# Mutating a nanobody against molybdopterin synthase catalytic subunit 2

A tryptophan near the C-terminus offers its broad indole ring at this site, just after an aspartate and a glutamate on the same strand. A second tryptophan, a histidine and nearby prolines add to the surface. The target is molybdopterin synthase catalytic subunit 2 from Actinomycetes, possibly a single domain of it, and the binder is a nanobody. Every structure and outcome here is computed, not measured.

Target sequence: MTLVLRAAVTDQPISLADHEELVSHESAGAIVGFVGTIRNHDGGRQVTRLEYSAHPTAAQVLAEVVAEVAEQSSGVRAVAASHRIGVLQIGEAALVAAVAADHRRAAFATCAQLVDTIKERLPVWKHQFFDDGSDEWVGSA

Starting nanobody: QVQLVESGGGLVQAGGSLRLSCAASGSTSSIFYRGWYRQAPGKQRELVAAIFRGVLISYADSVKGRFTLSRDNAKNTVYLQMNSLKPEDTAVYYCNVIAKRQYWGQGTQVTVSS

Structure prediction before any mutation:
């Protein structure tokens, strides 16, 4: 049975190291982590900052996604994920996920599925600001 | 580009009802957020109701149970049904949509007399 140890939407800074520590287990042979950071460019344009907004149900949806991925997993001991909202600067973490599993293949596969499913289903959107003074909204994570 | 046409505001007695409409035209296929905001004199603009990706609806606590947001996809229009109106609902109501850009309507006045 795969444990869900965190599924949080927060306006506070998030840390990959914290999530990796949280899912750690003596009997887990592998831990795989993912961090989605704010890059300094998008579509060939320089990004200066980004603001994440969330639908009021975002925390519920994240909990559902993480639980569903955990339930479908095999050889996985624990999972944790957090998504940050509010104003983020370049290099800050927007999304963090960690997966502890018996072996590396299960850890990689489950982490990839978790991240992809969060980005597909989480009802968050972002407002990107570029160095040329322009800005764009994107309706996905 | 997206163009917004708001309608339905007016003067109404407390306890009454109004229905606001916001019709969108132009490049509307990329709209992922539609909402209503309001601004009373001397106050900041505040969210009233919004729909995300056509399915997830949220309301401000002050209007829950009295206001209903709905959508007519054929007319590319969202409606705000406002029931049990109170004097504190008096404000200019603005339609808001977000696609690649954010667009605002011109605003429509709602005045609720006691």
């Amino acid at each position: 049975m795969t444990l869900v140890l965190r599924a949080a939407v927060t306006d506070q800074p998030i840390s990959l190291a914290d999530h990796e520590e949280l899912v750690s287990h003596e009997s887990a042979g592998a831990i795989v982590g993912f961090v989605g950071t704010i890059r300094n460019h998008d579509g060939g344009r320089q990004v200066t900052r980004l603001e994440y907004s969330a639908h009021p149900t975002a925390a519920q949806v994240l909990a559902e996604v993480v639980a569903e991925v955990a339930e479908q997993s095999s050889g996985v001991r624990a999972v944790a994920a957090s998504h940050r909202i509010g104003v983020l600067q370049i290099g800050e973490a927007a999304l963090v996920a960690a997966v502890a599993a018996d072996h590396r293949r299960a850890a990689f596969a489950t982490c990839a599925q978790l991240v992809d499913t969060i980005k597909e289903r989480l009802p968050v959107w972002k407002h990107q600001f570029f160095d040329d003074g322009s800005d764009e909204w994107v309706g996905s994570a | 580009q997206v163009q917004l046409v708001e309608s339905g505001g007016g003067l109404v007695q407390a306890g009454g009802s109004l229905r606001l409409s916001c019709a969108a035209s132009g490049s509307t296929s990329s709209i992922f957020y539609r909402g209503w905001y309001r601004q009373a004199p001397g106050k900041q603009r505040e969210l009233v109701a919004a729909i995300f990706r056509g399915v997830l609806i949220s309301y401000a606590d002050s209007v829950k149970g009295r206001f209903t947001l709905s959508r007519d996809n054929a007319k590319n229009t969202v409606y705000l049904q406002m029931n049990s109106l109170k004097p504190e609902d008096t404000a200019v109501y603005y339609c808001n949509v977000i696609a690649k850009r954010q667009y605002w309507g011109q605003g429509t006045q709602v005045t609720v007399s006691s």

Residues are numbered sequentially along each chain, without an antibody numbering scheme. Each mutant is made from, and compared with, the best design so far, called the parent sequence.

## 1. Leu56Tyr

Predicted engagement of the target by the Leu56Tyr mutant remains essentially unchanged. In the nanobody's CDR2, Leu56 rests against the target's His55 and Pro123, and its backbone hydrogen-bonds to His55. Tyrosine keeps these contacts, reaches the target's Val61 and hydrogen-bonds to the backbone of Arg121. The backbone of the nanobody's Ala50 also gains a bond to His55. The extra contacts bring no evident benefit, so leucine stays.

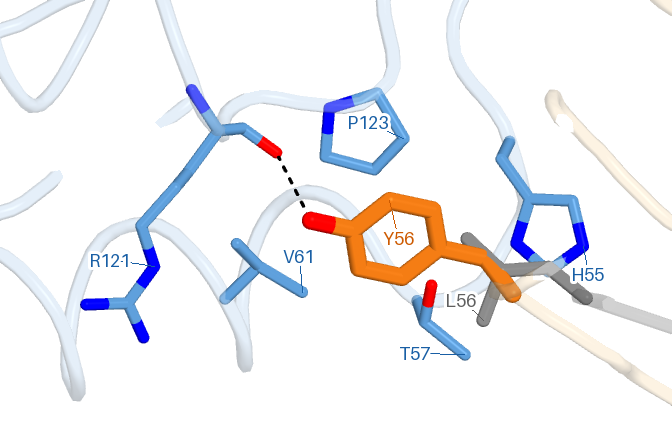
Leu56Tyr near the target's His55, Val61, Arg121 and Pro123, with the old side chain gray, the new one orange and target residues blue. Here and below, any dashes link polar atoms that lie close in one sampled model; a bond that most other predictions lack is treated as absent in the text.

## 2. Phe32Trp/Arg101Lys

Set against the parent sequence, the Phe32Trp/Arg101Lys mutant shows superior predicted binding. In CDR1, tryptophan takes over phenylalanine's contacts with the target's Trp125, Trp137, Val138 and Gly139. In CDR3, lysine preserves arginine's salt bridge to the target's Asp135 and the hydrogen bond to its backbone. The larger ring may cover its aromatic patch more fully, but the partners are unchanged and neither mutation is tested alone. Both are carried forward.

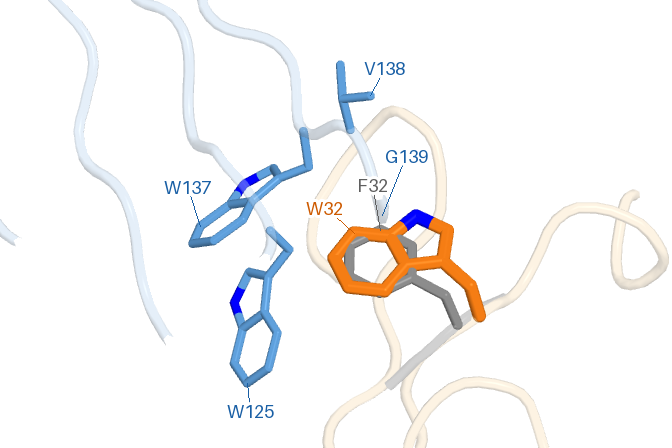
Phe32Trp beside the target's Trp125, Trp137, Val138 and Gly139.

## 3. Ala99Ile/Lys100Ile

Ala99Ile/Lys100Ile leaves the nanobody's predicted hold on the target far looser. In the parent's CDR3, Ala99 only grazes the target's Trp137. Lys100 forms a salt bridge with the target's Glu136 and pairs with Trp137 backbone to backbone. The mutant cannot be placed reliably on the target. Lost charge pairing or two branched side chains distorting the loop could be responsible, and both mutations are dropped.

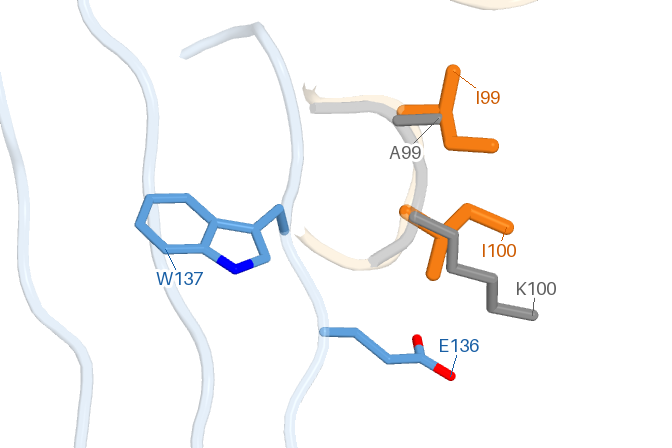
Ala99Ile/Lys100Ile laid onto the parent's pose, next to the target's Glu136 and Trp137.

## 4. Leu56Asn

Modelled engagement by the Leu56Asn mutant stays about level. In the current parent, Leu56 touches the target's His55 and Pro123 but lacks its earlier backbone hydrogen bond to His55. The smaller, polar asparagine keeps both contacts and restores that bond. Elsewhere in the nanobody, Leu47 meets the target's Pro56, while Phe52 and the Ala50 backbone engage His55. These additions yield no net gain, and the parent sequence stands.

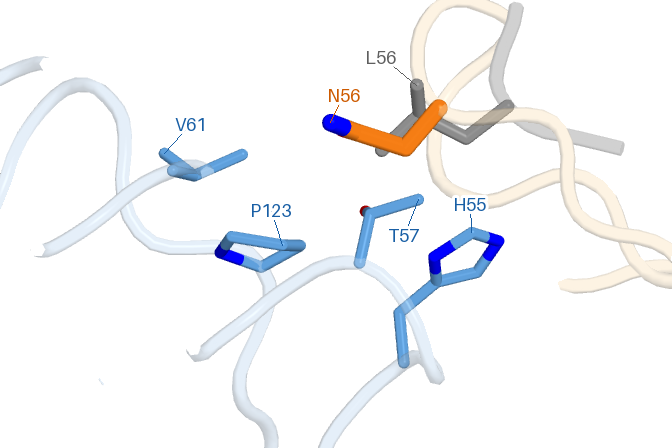
Leu56Asn with the target's His55, Thr57, Val61 and Pro123.

## 5. Ser58Gly

Compared with the parent sequence, the Ser58Gly mutant is predicted to bind better. Ser58 in CDR2 lies against the target's His55 and Pro56, whereas glycine offers a backbone hydrogen bond to His55. The nanobody's Ala50 backbone also bonds to His55, Phe52 leans on that histidine, and framework Leu47 reaches Pro56.

Removing the side chain may let this face of the nanobody settle closer to the target's loop. The same neighboring contacts appear with Leu56Asn without a benefit, however, so they cannot be the whole explanation. Gly58 joins the parent sequence.

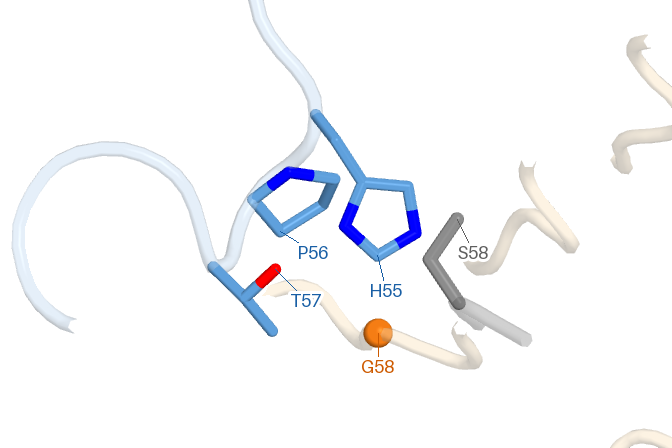
Ser58Gly beside the target's His55, Pro56 and Thr57.

## 6. Gln102Lys

Gln102Lys leaves the computed hold on the target much as it was. Glutamine and lysine at this CDR3 position both lie against the target's Trp137. Either can presumably present its methylene groups to the ring, and the added charge finds no acidic partner. Glutamine is retained.

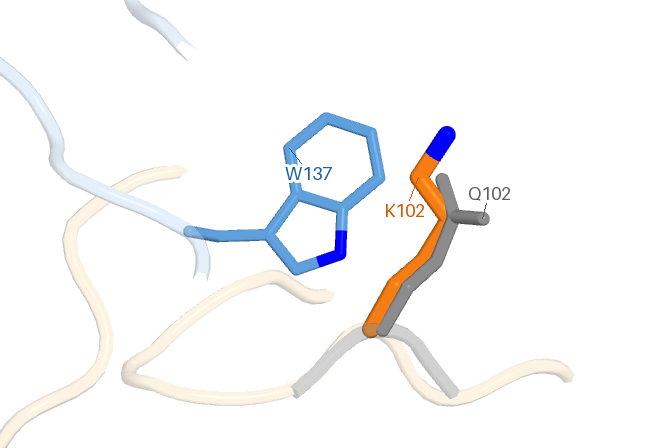
Gln102Lys against the target's Trp137.

## 7. Leu56Asn

Predicted engagement intensifies with Leu56Asn, now made in a parent carrying Gly58. Leucine and asparagine both touch the target's His55 and Pro123 and bond to His55 through the backbone. The one new contact is between the nanobody's Phe52 and the target's Val124.

This mutation is neutral alongside Ser58, so its value depends on its surroundings. A compact amide may suit the loop better once glycine has changed how CDR2 sits. Asn56 is carried forward.

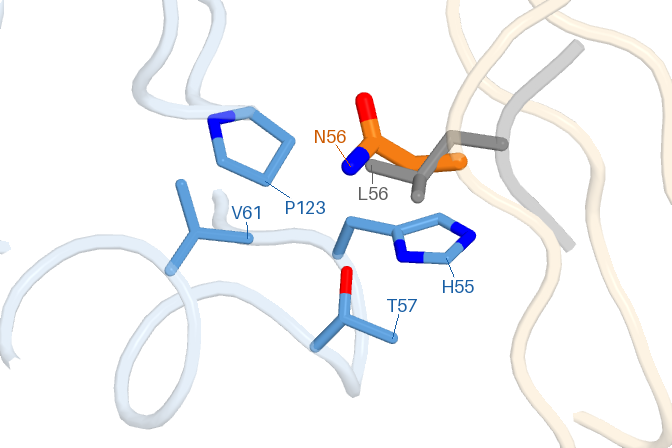
Leu56Asn among the target's His55, Thr57, Val61 and Pro123.

## 8. Asn56Asp/Gly58Arg

Against the updated parent sequence, the predicted binding of Asn56Asp/Gly58Arg is far inferior. Asp56 keeps no stable contact with the target. Arg58 lies along the target's His55, Thr57 and Val61, but without glycine's backbone hydrogen bond. The nanobody's Ala50 also loses its bond to His55, and Phe52 leaves the target's Val124 and Gly139. Arginine's bulk may wedge CDR2 away, or aspartate's charge may be costly to bury. The two effects cannot be separated, and neither mutation is kept.

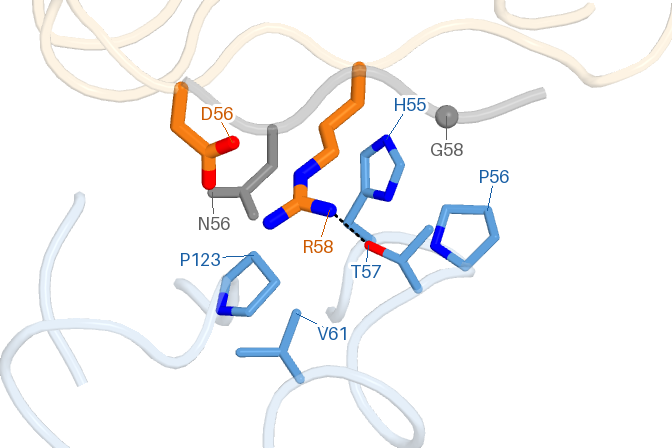
Asn56Asp/Gly58Arg near the target's His55, Pro56, Thr57, Val61 and Pro123.

## 9. Ile51Ser

Ile51Ser greatly loosens the nanobody's modelled hold. Ile51 in CDR2 merely brushes the target's His55, and serine makes no lasting contact, yet the surroundings rearrange. The nanobody's Tyr33, Leu47 and Ile57 now touch His55, while Ala50 loses its bond to it and Phe52 parts from both His55 and Val124. Isoleucine probably braces CDR2 from within, a job that a small polar side chain does poorly. Ile51 stays.

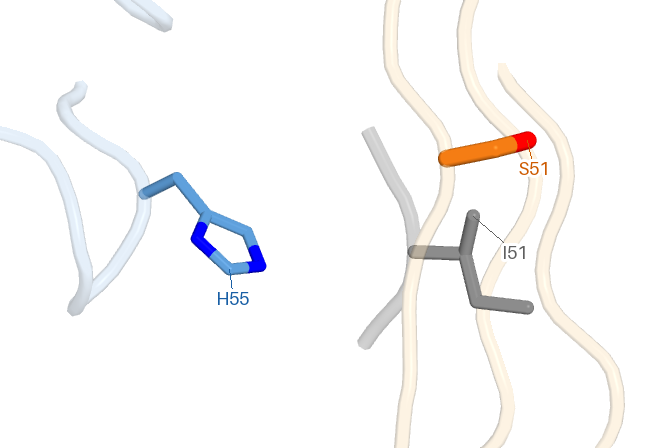
Ile51Ser next to the target's His55.

## 10. Ile98Phe

Computed engagement by the Ile98Phe mutant wanes. Both side chains at this CDR3 position rest on the target's Trp137, so the contacts do not explain the decline. A rigid phenyl ring may fit less comfortably than isoleucine beside a tryptophan that the nanobody's Trp32 and Gln102 also touch. The mutation is dropped.

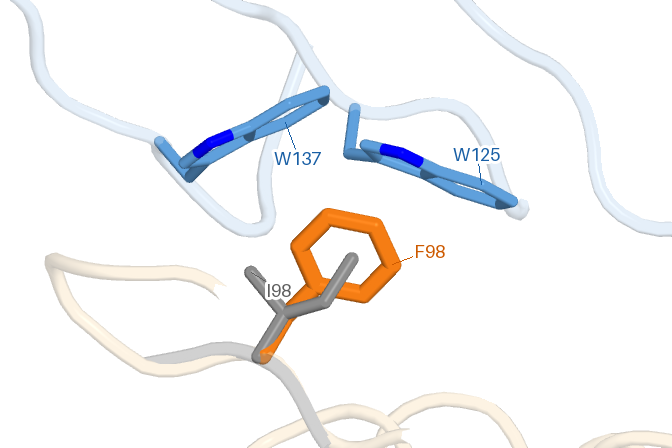
Ile98Phe with the target's Trp125 and Trp137.

## 11. Gln102Arg

Set beside the parent sequence, the Gln102Arg mutant is practically indistinguishable in predicted binding. Arginine lies on the target's Trp137 as glutamine does, while the nanobody's Lys100 loses its packing and salt bridge with the target's Glu136. That bridge thus appears dispensable in this mutant. Like lysine, arginine offers no advantage here, and Gln102 remains.

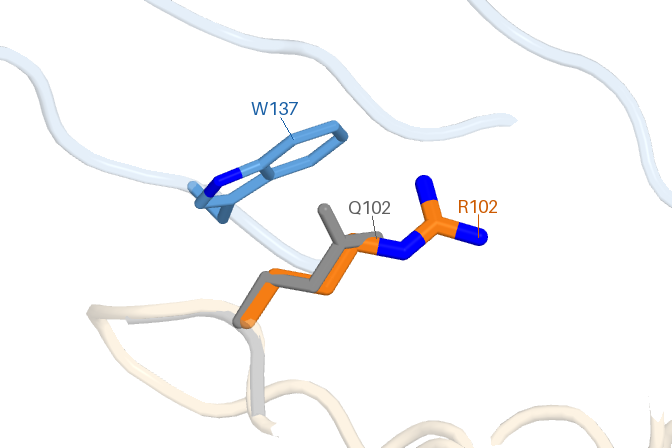
Gln102Arg against the target's Trp137.

## 12. Ile51Pro

Ile51Pro leaves the expected hold on the target much looser. Isoleucine's direct contact with the target's His55 is marginal, yet with proline no dependable arrangement of the complex emerges. Proline removes a backbone hydrogen-bond donor and restricts the chain just before the nanobody's Phe52. Together with the serine mutant, this suggests that Ile51 supports the shape of CDR2, and it is retained.

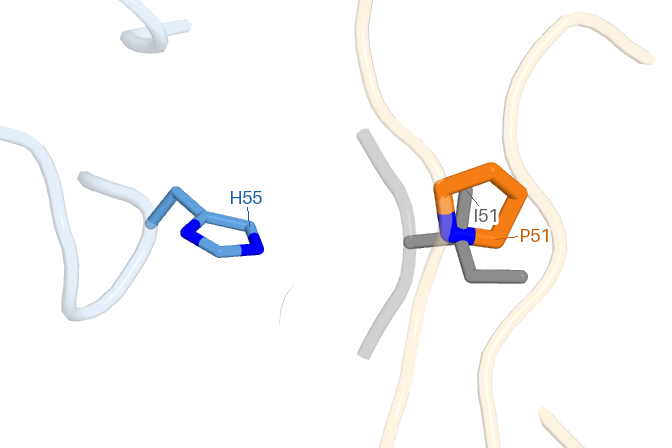
Ile51Pro near the target's His55.

## 13. Asn56Gly

Predicted engagement falls sharply in the Asn56Gly mutant. Glycine keeps the backbone hydrogen bond to the target's His55 but gives up asparagine's packing against His55 and Pro123. Farther away, the nanobody's Lys100 separates from the target's Glu136, although Gln102Arg tolerates that same loss. The likelier causes are the missing side chain and added flexibility in CDR2, since leucine, tyrosine and asparagine can all reach Pro123. Asn56 stays.

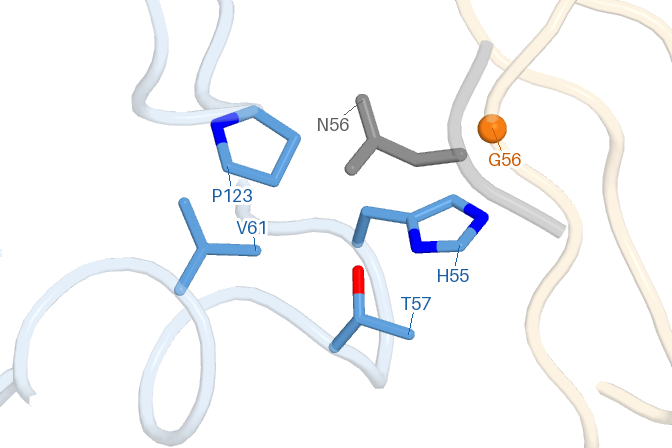
Asn56Gly with the target's His55, Thr57, Val61 and Pro123.

## 14. Tyr33Trp

Compared with the parent sequence, the Tyr33Trp mutant shows inferior modelled binding. Tyr33 in CDR1 sits against the target's Trp125. Tryptophan keeps that contact and extends to the target's His55, where its larger ring may crowd a residue already closely surrounded by CDR2. Tyrosine is kept.

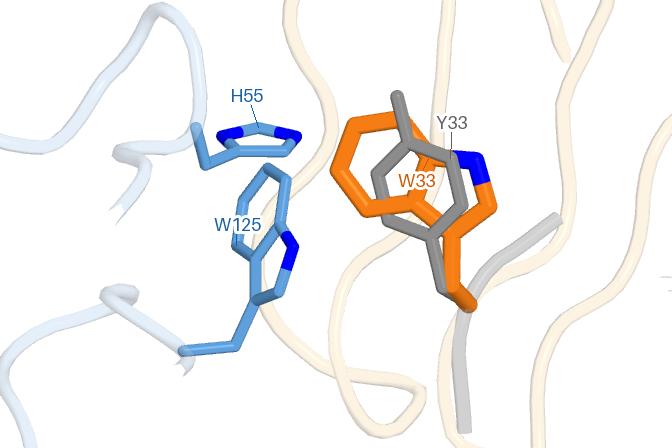
Tyr33Trp beside the target's His55 and Trp125.

## 15. Tyr33Gly/Asn56Tyr

Tyr33Gly/Asn56Tyr leaves the predicted hold far looser. The mutations remove the ring that meets the target's Trp125 and enlarge the side chain facing its His55 and Pro123. No trustworthy binding geometry results. Tyr56 is tolerated in the starting nanobody, which casts suspicion on Gly33, but position 56 is sensitive to its surroundings and could also contribute. The parent sequence is unchanged.

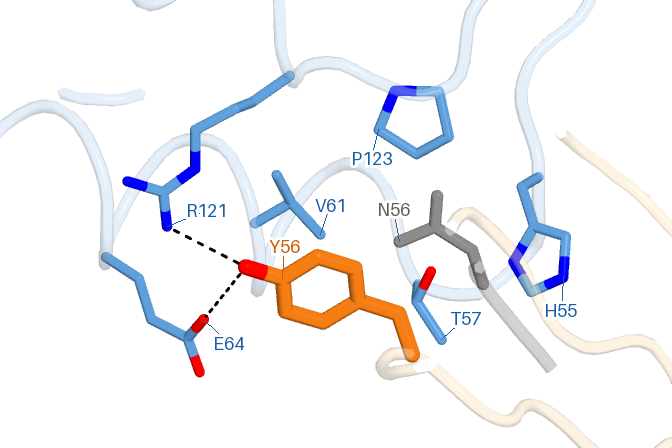
Asn56Tyr near the target's His55, Val61, Glu64, Arg121 and Pro123.

## 16. Phe52Leu/Gly58Asn

Computed engagement by the Phe52Leu/Gly58Asn mutant drops steeply. Phe52 in CDR2 spans the target's His55, Pro123, Val124, Trp125 and Gly139, whereas leucine reaches only Pro123 and Trp125. Asn58 keeps the backbone bond to His55 and presses on the target's His55 and Pro56. Meanwhile, the nanobody's Ala50 and Asn56 lose their bonds to His55, and Leu47 leaves Pro56. Both the lost ring and the added bulk at position 58 are plausible causes, and neither mutation is adopted.

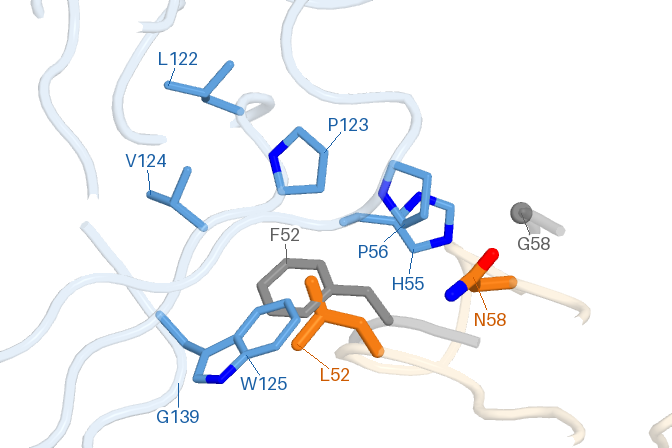
Phe52Leu/Gly58Asn among the target's His55, Pro56, Pro123, Val124, Trp125 and Gly139.

## The resulting design

The best design is mutant 7, which carries Phe32Trp/Leu56Asn/Ser58Gly/Arg101Lys. It is predicted to bind far better than the starting nanobody, and its interface is modelled with confidence.

Final nanobody: QVQLVESGGGLVQAGGSLRLSCAASGSTSSIWYRGWYRQAPGKQRELVAAIFRGVNIGYADSVKGRFTLSRDNAKNTVYLQMNSLKPEDTAVYYCNVIAKKQYWGQGTQVTVSS

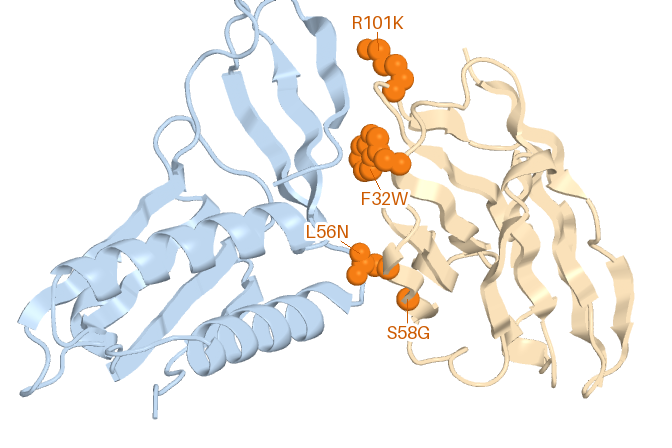
The whole final complex, with the target pale blue, the nanobody pale orange and the side chains that differ from the start as orange spheres.

## What this target wants from a binder

The predictions favor aromatic side chains around the target's Trp125, supplied by the nanobody's Trp32, Tyr33 and Phe52. Trp32 also reaches the target's Trp137, alongside Ile98 and Gln102. Isoleucine is preferred to phenylalanine at position 98, while position 102 accepts glutamine, lysine or arginine.

At the target's His55, they favor a close approach by the CDR2 backbone, with hydrogen bonds from Ala50, Asn56 and Gly58. This goes with glycine at position 58, a compact side chain at 56 and isoleucine at 51 as probable internal support. Along the target's acidic strand, the best design pairs Lys100 with Glu136 and Lys101 with Asp135. Backbone hydrogen bonds join the nanobody's Lys100 to the target's Trp137, and the nanobody's Arg53 bonds to the backbone of the target's Gly139.

The predictions argue against serine or proline at nanobody position 51, glycine at 56, and larger side chains at 33 and 98. With less certainty, because these come only from paired mutations, they discourage losing the rings at 33 and 52, aspartate at 56, bulk at 58, and isoleucines at 99 and 100. Extra contacts alone do not ensure a predicted gain, and a neutral mutation can be worth revisiting once a neighbor has changed.